Fitting a minibinder to Legionella segregation and condensation protein B

This site on segregation and condensation protein B from Legionella mixes oily methionine, isoleucine and leucine side chains with charged and polar groups. A binder has to cover nonpolar surface without leaving the neighbouring polar groups stripped of water and short of partners.

Target sequence: MDEKDILDVFQKMMTKNAGADVILTIDEIFEALGKRDKNFEDVKELVQFCVTQGYLKQTATKPTPGYQLAMEGILMVRHGKITK

Starting 93-residue minibinder: SELEEALEEEVDRFDTQLKNALWNVLNLIDKISLEELEELVERSIEELRRKREESIRRLREAGGRGADEHVRRVRENGERFERRLRNLVEERR

A model of the two together, with the target as the first chain:
């Protein structure tokens, strides 16, 4: 499991919702990854890696922080390459 | 603070407008001609420039000089959006 799996969760939700305003908590991301053999802490680390890389943006949602695709994340999932 | 939260909300709102515009362009990019893509991108940039100025005005009204950093972020995000859209056009050329 790698960062692409995390971003694909967002792409699927954006396609379903027809919009870029999908915000998910870590728990929602973890659940959306389905029946994979996965560790919750590994998902948290990958999400944080995606934030550090600029693919995800953390939003101050309550009661827990939410995450959404940044512009570079949208380019990654839809176009396959990010230019700086 | 309540002010800081309001300023962040405005920056987030503008960011969402940019992302929606980008997502819509990307949904169409393989379905339209280069000429149509150029027109779509130009219209998208013009519209988001207007929205950028509205966002900056709202930030200044809410925070005055206290919103200087948020205004910079809105400008940076707008410039990045424009650059990304233009790169998509150049890739088609």
């Amino acid at each position: 499991m790698d960062e692409k799996d995390i971003l694909d969760v967002f792409q699927k939700m954006m396609t379903k919702n027809a919009g870029a305003d999908v915000i998910l908590t870590i728990d929602e991301i973890f659940e959306a990854l389905g029946k994979r053999d996965k560790n919750f802490e590994d998902v948290k680390e990958l999400v944080q890696f995606c934030v550090t890389q600029g693919y995800l943006k953390q939003t101050a949602t309550k009661p827990t922080p939410g995450y959404q695709l940044a512009m570079e994340g949208i380019l990654m999932v839809r176009h396959g390459k990010i230019t700086k | 603070s309540e002010l800081e939260e309001a300023l962040e909300e405005e920056v987030d709102r503008f960011d969402t407008q940019l992302k929606n515009a980008l997502w819509n362009v990307l949904n169409l990019i393989d379905k339209i001609s280069l000429e149509e893509l150029e027109e779509l991108v130009e219209r998208s940039i013009e519209e988001l420039r207007r929205k950028r100025e509205e966002s900056i005005r709202r930030l200044r009204e809410a925070g005055g000089r206290g919103a200087d950093e948020h205004v910079r972020r809105v400008r940076e995000n707008g410039e990045r959006f424009e650059r990304r859209l233009r790169n998509l056009v150049e890739e088609r050329r």

All structures and binding effects here are computed, not measured, and may be mistaken. The binder meets the target with its first and third helices. Each trial makes two replacements in the best binder so far, called the reference, and is compared with it.

The first trial is Phe81→Trp/Glu91→Val, in the third helix. Phe81 rests on target Met71, and Glu91 hydrogen-bonds to target His79. The predicted verdict is a severely impaired binder. No reliable binding arrangement emerges. The larger ring may crowd Met71, or the loss of the polar side chain may matter.

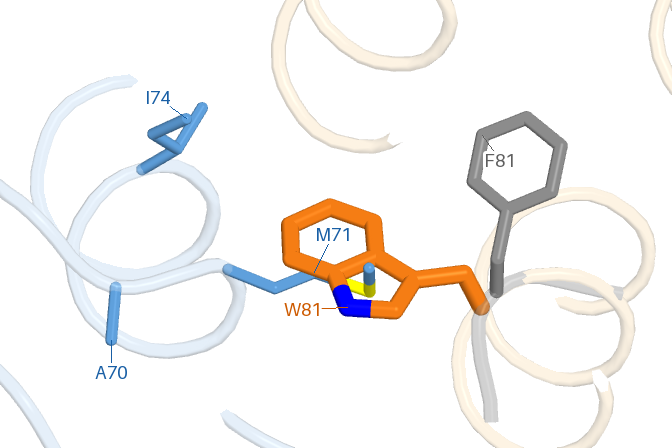
Phe81→Trp overlaid on the reference pose near target Ala70, Met71 and Ile74, with the old side chain gray, the new one orange and target residues blue. The close-ups each come from a single predicted structure, whose polar contacts are dashed; only those that persist from model to model count as bonds in the text.

Lys19→Ile/Trp23→Phe alters the first helix. Lys19 hydrogen-bonds to target Gln68 and the Leu69 backbone while lying against Ala70 and Ile74, and Trp23 covers target Met14 and Gly19. Predicted target engagement is reduced. Ile19 touches target Ala70, Met71 and Ile74, and Phe23 meets Met14 and Thr15. Polar contacts form elsewhere, but the lysine's hydrogen bonds go, and binder Leu18, Leu22 and Leu88 lose packing, suggesting a poorer overall fit.

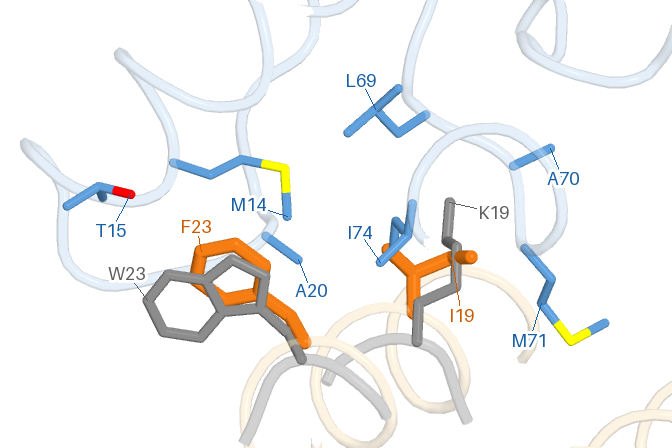
Lys19→Ile/Trp23→Phe beside target Met14, Thr15, Ala70, Met71 and Ile74.

In Arg83→His/Glu91→Lys, the arginine has no lasting target contact, and the glutamate bonds to target His79. The pair is predicted to leave affinity about the same, and is not kept. His83 stays free, while Lys91 leans on target Ile82. The His79 bond therefore looks replaceable.

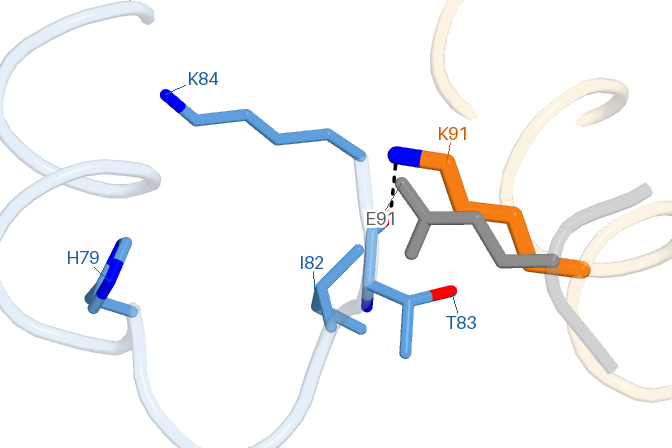
Glu91→Lys beside target His79, Ile82, Thr83 and Lys84.

Lys19→Glu/Arg84→Tyr changes the lysine bonded to target Gln68 and Leu69, and an arginine that lies across target Met71 and Leu75 and forms a salt bridge with Glu72. The complex is predicted to be looser than with the reference. Its geometry is uncertain, so contacts cannot show which replacement is responsible.

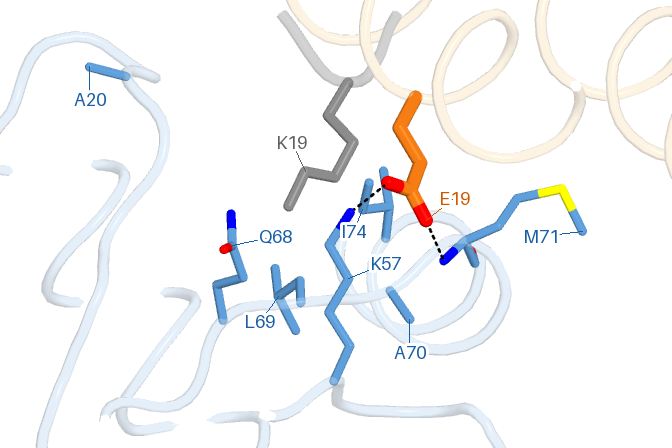
Lys19→Glu beside target Gln68, Leu69, Ala70 and Ile74.

In Asp12→Asn/Leu26→Lys, the aspartate forms a salt bridge with target Lys57, and the leucine sits against target Arg78. Predicted binding gets far worse, and the binder has no dependable placement. A lysine beside Arg78 would bring like charges together, a plausible cause, though the aspartate's charge disappears at the same time.

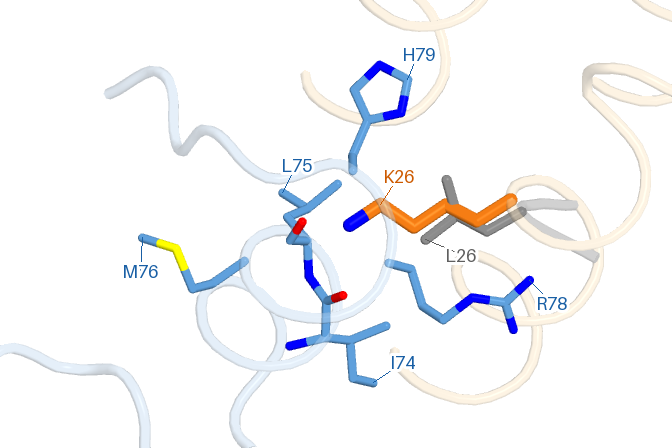
Leu26→Lys overlaid on the reference pose near target Leu75, Arg78 and His79.

Next is Asp15→Asn/Arg80→Pro. Asp15 also pairs with target Lys57, while Arg80 only grazes target Met71 and Glu72. The computed verdict is a roughly equivalent binder, and the reference stays. Pro80 meets Met71, both salt bridges to Lys57 vanish, and binder Leu18 and Lys19 lose some packing. Those bridges may be worth little, as is common for charges exposed to water.

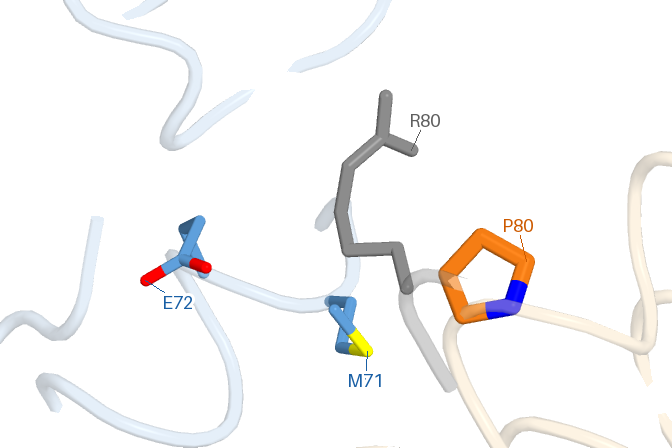
Arg80→Pro beside target Met71 and Glu72.

Leu22→Lys/Arg83→Asn replaces a leucine nestled among target Met71, Ile74 and Leu75, along with the unengaged arginine. The pair is predicted to compromise affinity severely, and no trustworthy pose results. Since position 83 has already tolerated histidine, the likelier cause is the cost of burying a charge in a nonpolar patch.

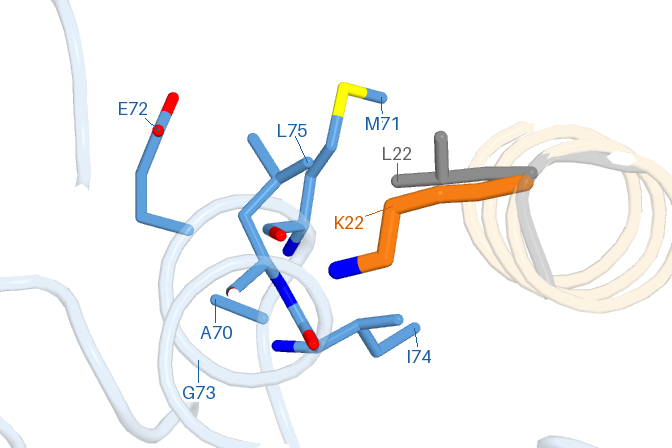
Leu22→Lys overlaid on the reference pose near target Met71, Ile74 and Leu75.

Arg80→Asp/Arg83→Glu reverses two charges, one brushing target Met71 and Glu72 and the other without a steady partner. The modelled complex is likely no different in strength, so the reference stands. Neither new side chain holds on to the target, which suggests that charge matters little at these peripheral positions.

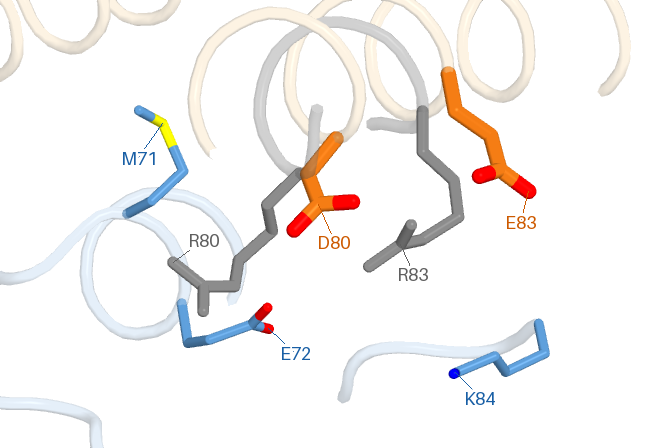
Arg80→Asp/Arg83→Glu beside target Met71, Glu72 and Lys84.

In Leu18→Phe/Leu88→Ser, the first leucine touches target Met71 and the second target His79. Binding is expected to get much worse. The new contacts cannot be assigned with confidence. Phenylalanine may be too bulky beside Met71, serine may be too small and polar to replace the leucine's packing, or both.

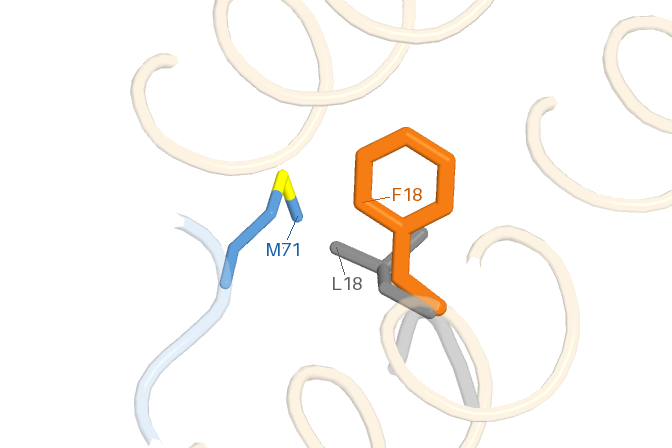
Leu18→Phe overlaid on the reference pose near target Met71.

Asn20→Ser/Asn27→Ser shortens two side chains that hydrogen-bond to the target, at the Ala20 backbone and Arg78 respectively. The predicted verdict is an improved binder, which becomes the reference. Ser20 makes no lasting contact and Ser27 scarcely reaches Arg78, but binder Lys19 gains a salt bridge to target Asp21. That bridge may help, though the serines' own contacts do not explain the gain.

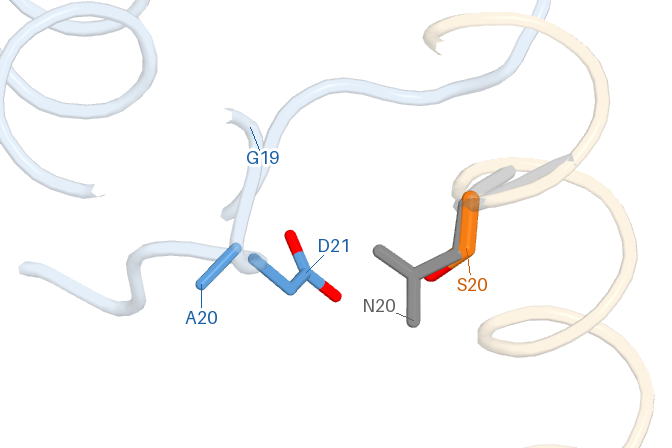
Asn20→Ser beside target Gly19, Ala20 and Asp21.

Ser20→Asn/Arg84→Tyr returns the unengaged serine to asparagine and replaces the arginine that spans target Met71, Glu72 and Leu75. Predicted engagement improves, and both replacements are carried forward. Asn20 regains its backbone bond, while Tyr84 hydrogen-bonds to target Glu72 and lies against Leu75 and Ile82. Binder Arg80 now pairs with Glu72 and binder Glu91 bonds to target Thr83, although the Asp21 bridge goes. A ring tipped with a hydroxyl seems suited to this mixed surface, which casts suspicion on Glu19 in the earlier tyrosine variant.

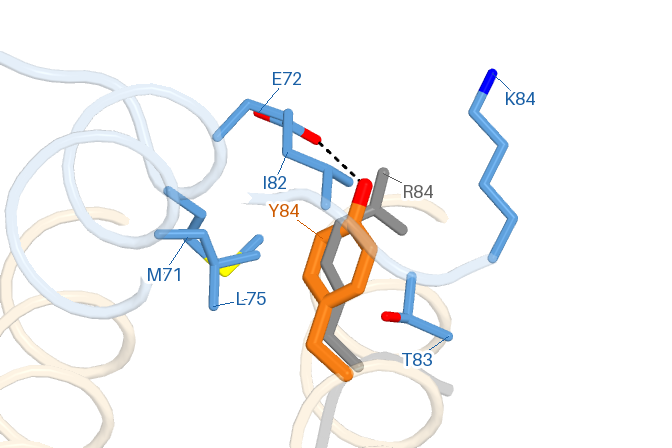
Arg84→Tyr beside target Met71, Glu72, Leu75 and Ile82.

Trp23→Tyr/Tyr84→Leu changes the tryptophan, now against target Gln11, Met14, Thr15 and Arg78, and the tyrosine bonded to target Glu72. The pair is predicted to compromise affinity. Tyr23 keeps only Arg78, and Leu84 touches target Met71 and Leu75 but cannot bond to Glu72. Hydrogen bonds to target Ala20 and Thr83 also disappear. Either smaller side chain could account for the decline.

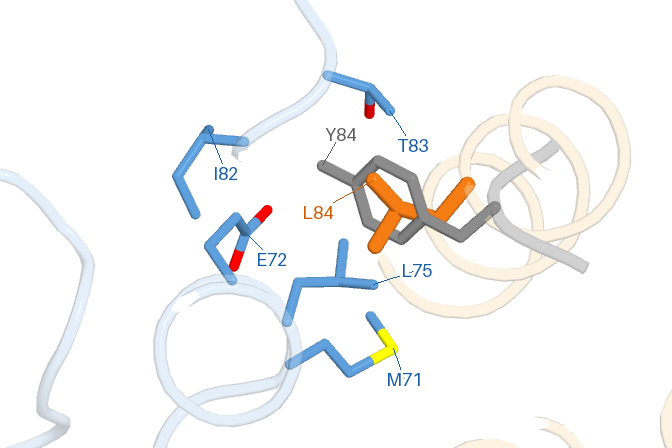
Tyr84→Leu beside target Met71, Glu72, Leu75 and Ile82.

In Asp12→Gly/Lys19→Leu, the aspartate pairs with target Lys57, and the lysine bonds to target Gln68 and Leu69. The complex is predicted to be far looser. Gly12 has no steady contact, and Leu19 lies on target Ala70, Met71 and Ile74. As with Ile19, binder Leu18 and Leu22 lose packing, so a branched side chain here may unseat its neighbours. Glycine may also weaken the helix.

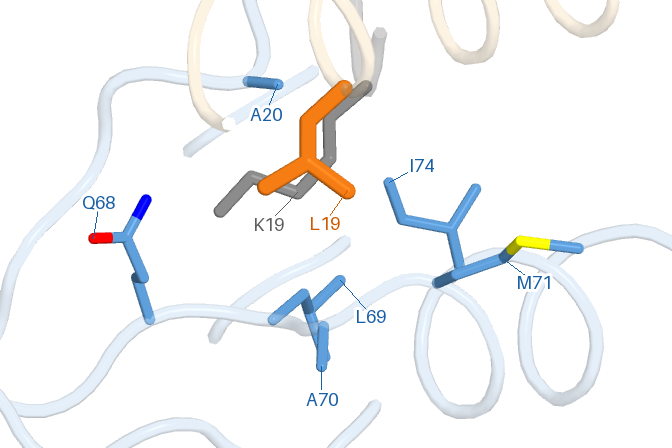
Lys19→Leu beside target Gln68, Leu69, Ala70, Met71 and Ile74.

Lys19→Pro/Ser27→Asn replaces the same lysine, bonded to target Gln68 and Leu69, and the serine that skims target Arg78. Predicted binding gets better, making this the reference. Pro19 fits against target Leu69, Ala70, Met71 and Ile74, and Asn27 bonds to Arg78 again. Binder Asp12 gains contact with target Thr59 and a bond to the Ala60 backbone, while contacts with target Ala20, Ile82 and the Thr83 backbone lapse. Proline usually strains a helix, but its compact ring may allow a closer fit here. The restored asparagine may share the credit.

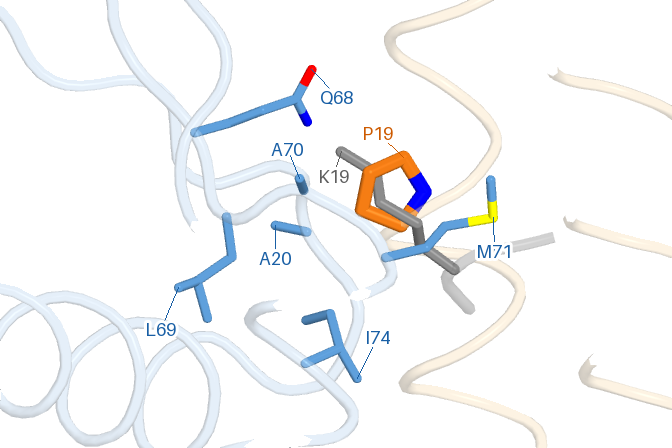
Lys19→Pro beside target Leu69, Ala70, Met71 and Ile74.

Pro19→Asn/Leu26→Asp changes the proline set against target Leu69, Ala70, Met71 and Ile74, and the leucine lying on target Arg78 and His79. The computed verdict is a greatly impaired binder, with no well-defined pose. Aspartate could in principle pair with Arg78, but both replacements give up nonpolar surface, which may matter more.

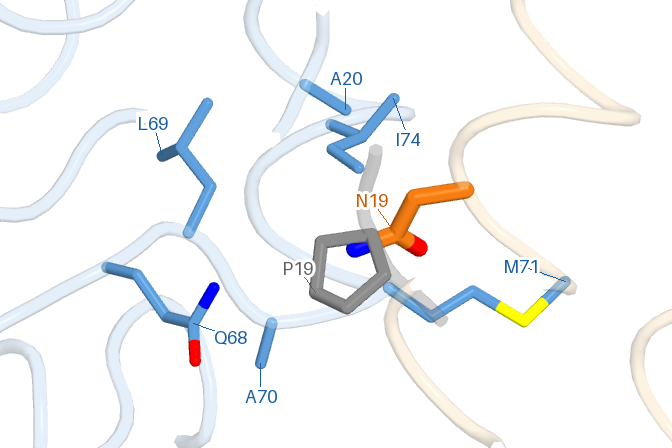
Pro19→Asn beside target Leu69, Ala70, Met71 and Ile74.

In Asn77→Met/Tyr84→Leu, the asparagine hardly reaches target Met71, while the tyrosine covers Met71 and Leu75 and bonds to Glu72. Predicted engagement is sharply reduced. Met77 finds no stable partner, and Leu84 keeps Met71 and Leu75 but loses Glu72. A salt bridge gained between binder Asp15 and target Lys57 does not compensate. Both Leu84 variants decline, which points to the tyrosine's value without isolating it.

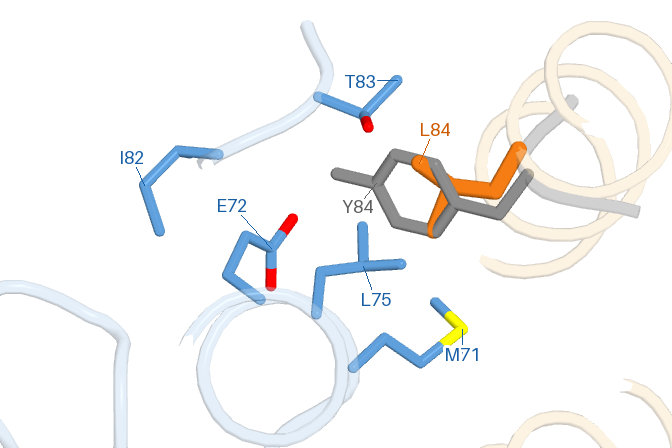
Tyr84→Leu beside target Met71, Glu72 and Leu75.

The best design overall comes from the Lys19→Pro/Ser27→Asn trial and is predicted to bind far better than the start. With both asparagines restored, it differs from the start only by Lys19→Pro/Arg84→Tyr, and its interface is modelled with confidence.

Final sequence: SELEEALEEEVDRFDTQLPNALWNVLNLIDKISLEELEELVERSIEELRRKREESIRRLREAGGRGADEHVRRVRENGERFERYLRNLVEERR

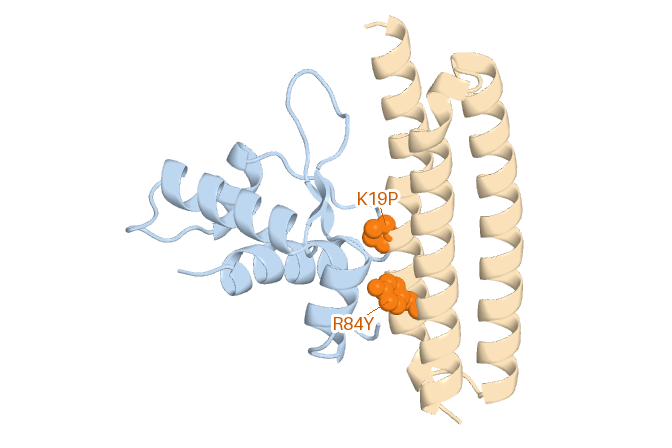
The final complex, with the target pale blue, the binder pale orange, and binder Pro19 and Tyr84 as orange spheres.

The predictions favor a snug nonpolar cover over target Met71, Ile74 and Leu75, supplied by binder Leu18, Pro19, Leu22 and Phe81. Large aromatic side chains flank it: Trp23 reaches from target Met14 to Arg78, and Tyr84 combines packing with a hydrogen bond to target Glu72. Leucines at binder positions 26 and 88 cover target Arg78 and His79. Around the edge, binder Asp12, Asn20 and Asn27 provide polar contacts, although the asparagines can give way to serines, and positions 15, 80, 83 and 91 tolerate some change of charge.

Because the replacements come in pairs, what to avoid is inferred. The predictions disfavor charge at binder positions 22 and 26, extra bulk at 18 and 81, and smaller side chains at 23, 84 and 88. At position 19, they prefer compact proline to branched, acidic or amide side chains. Overall, they favor preserving close nonpolar packing over adding salt bridges at the rim.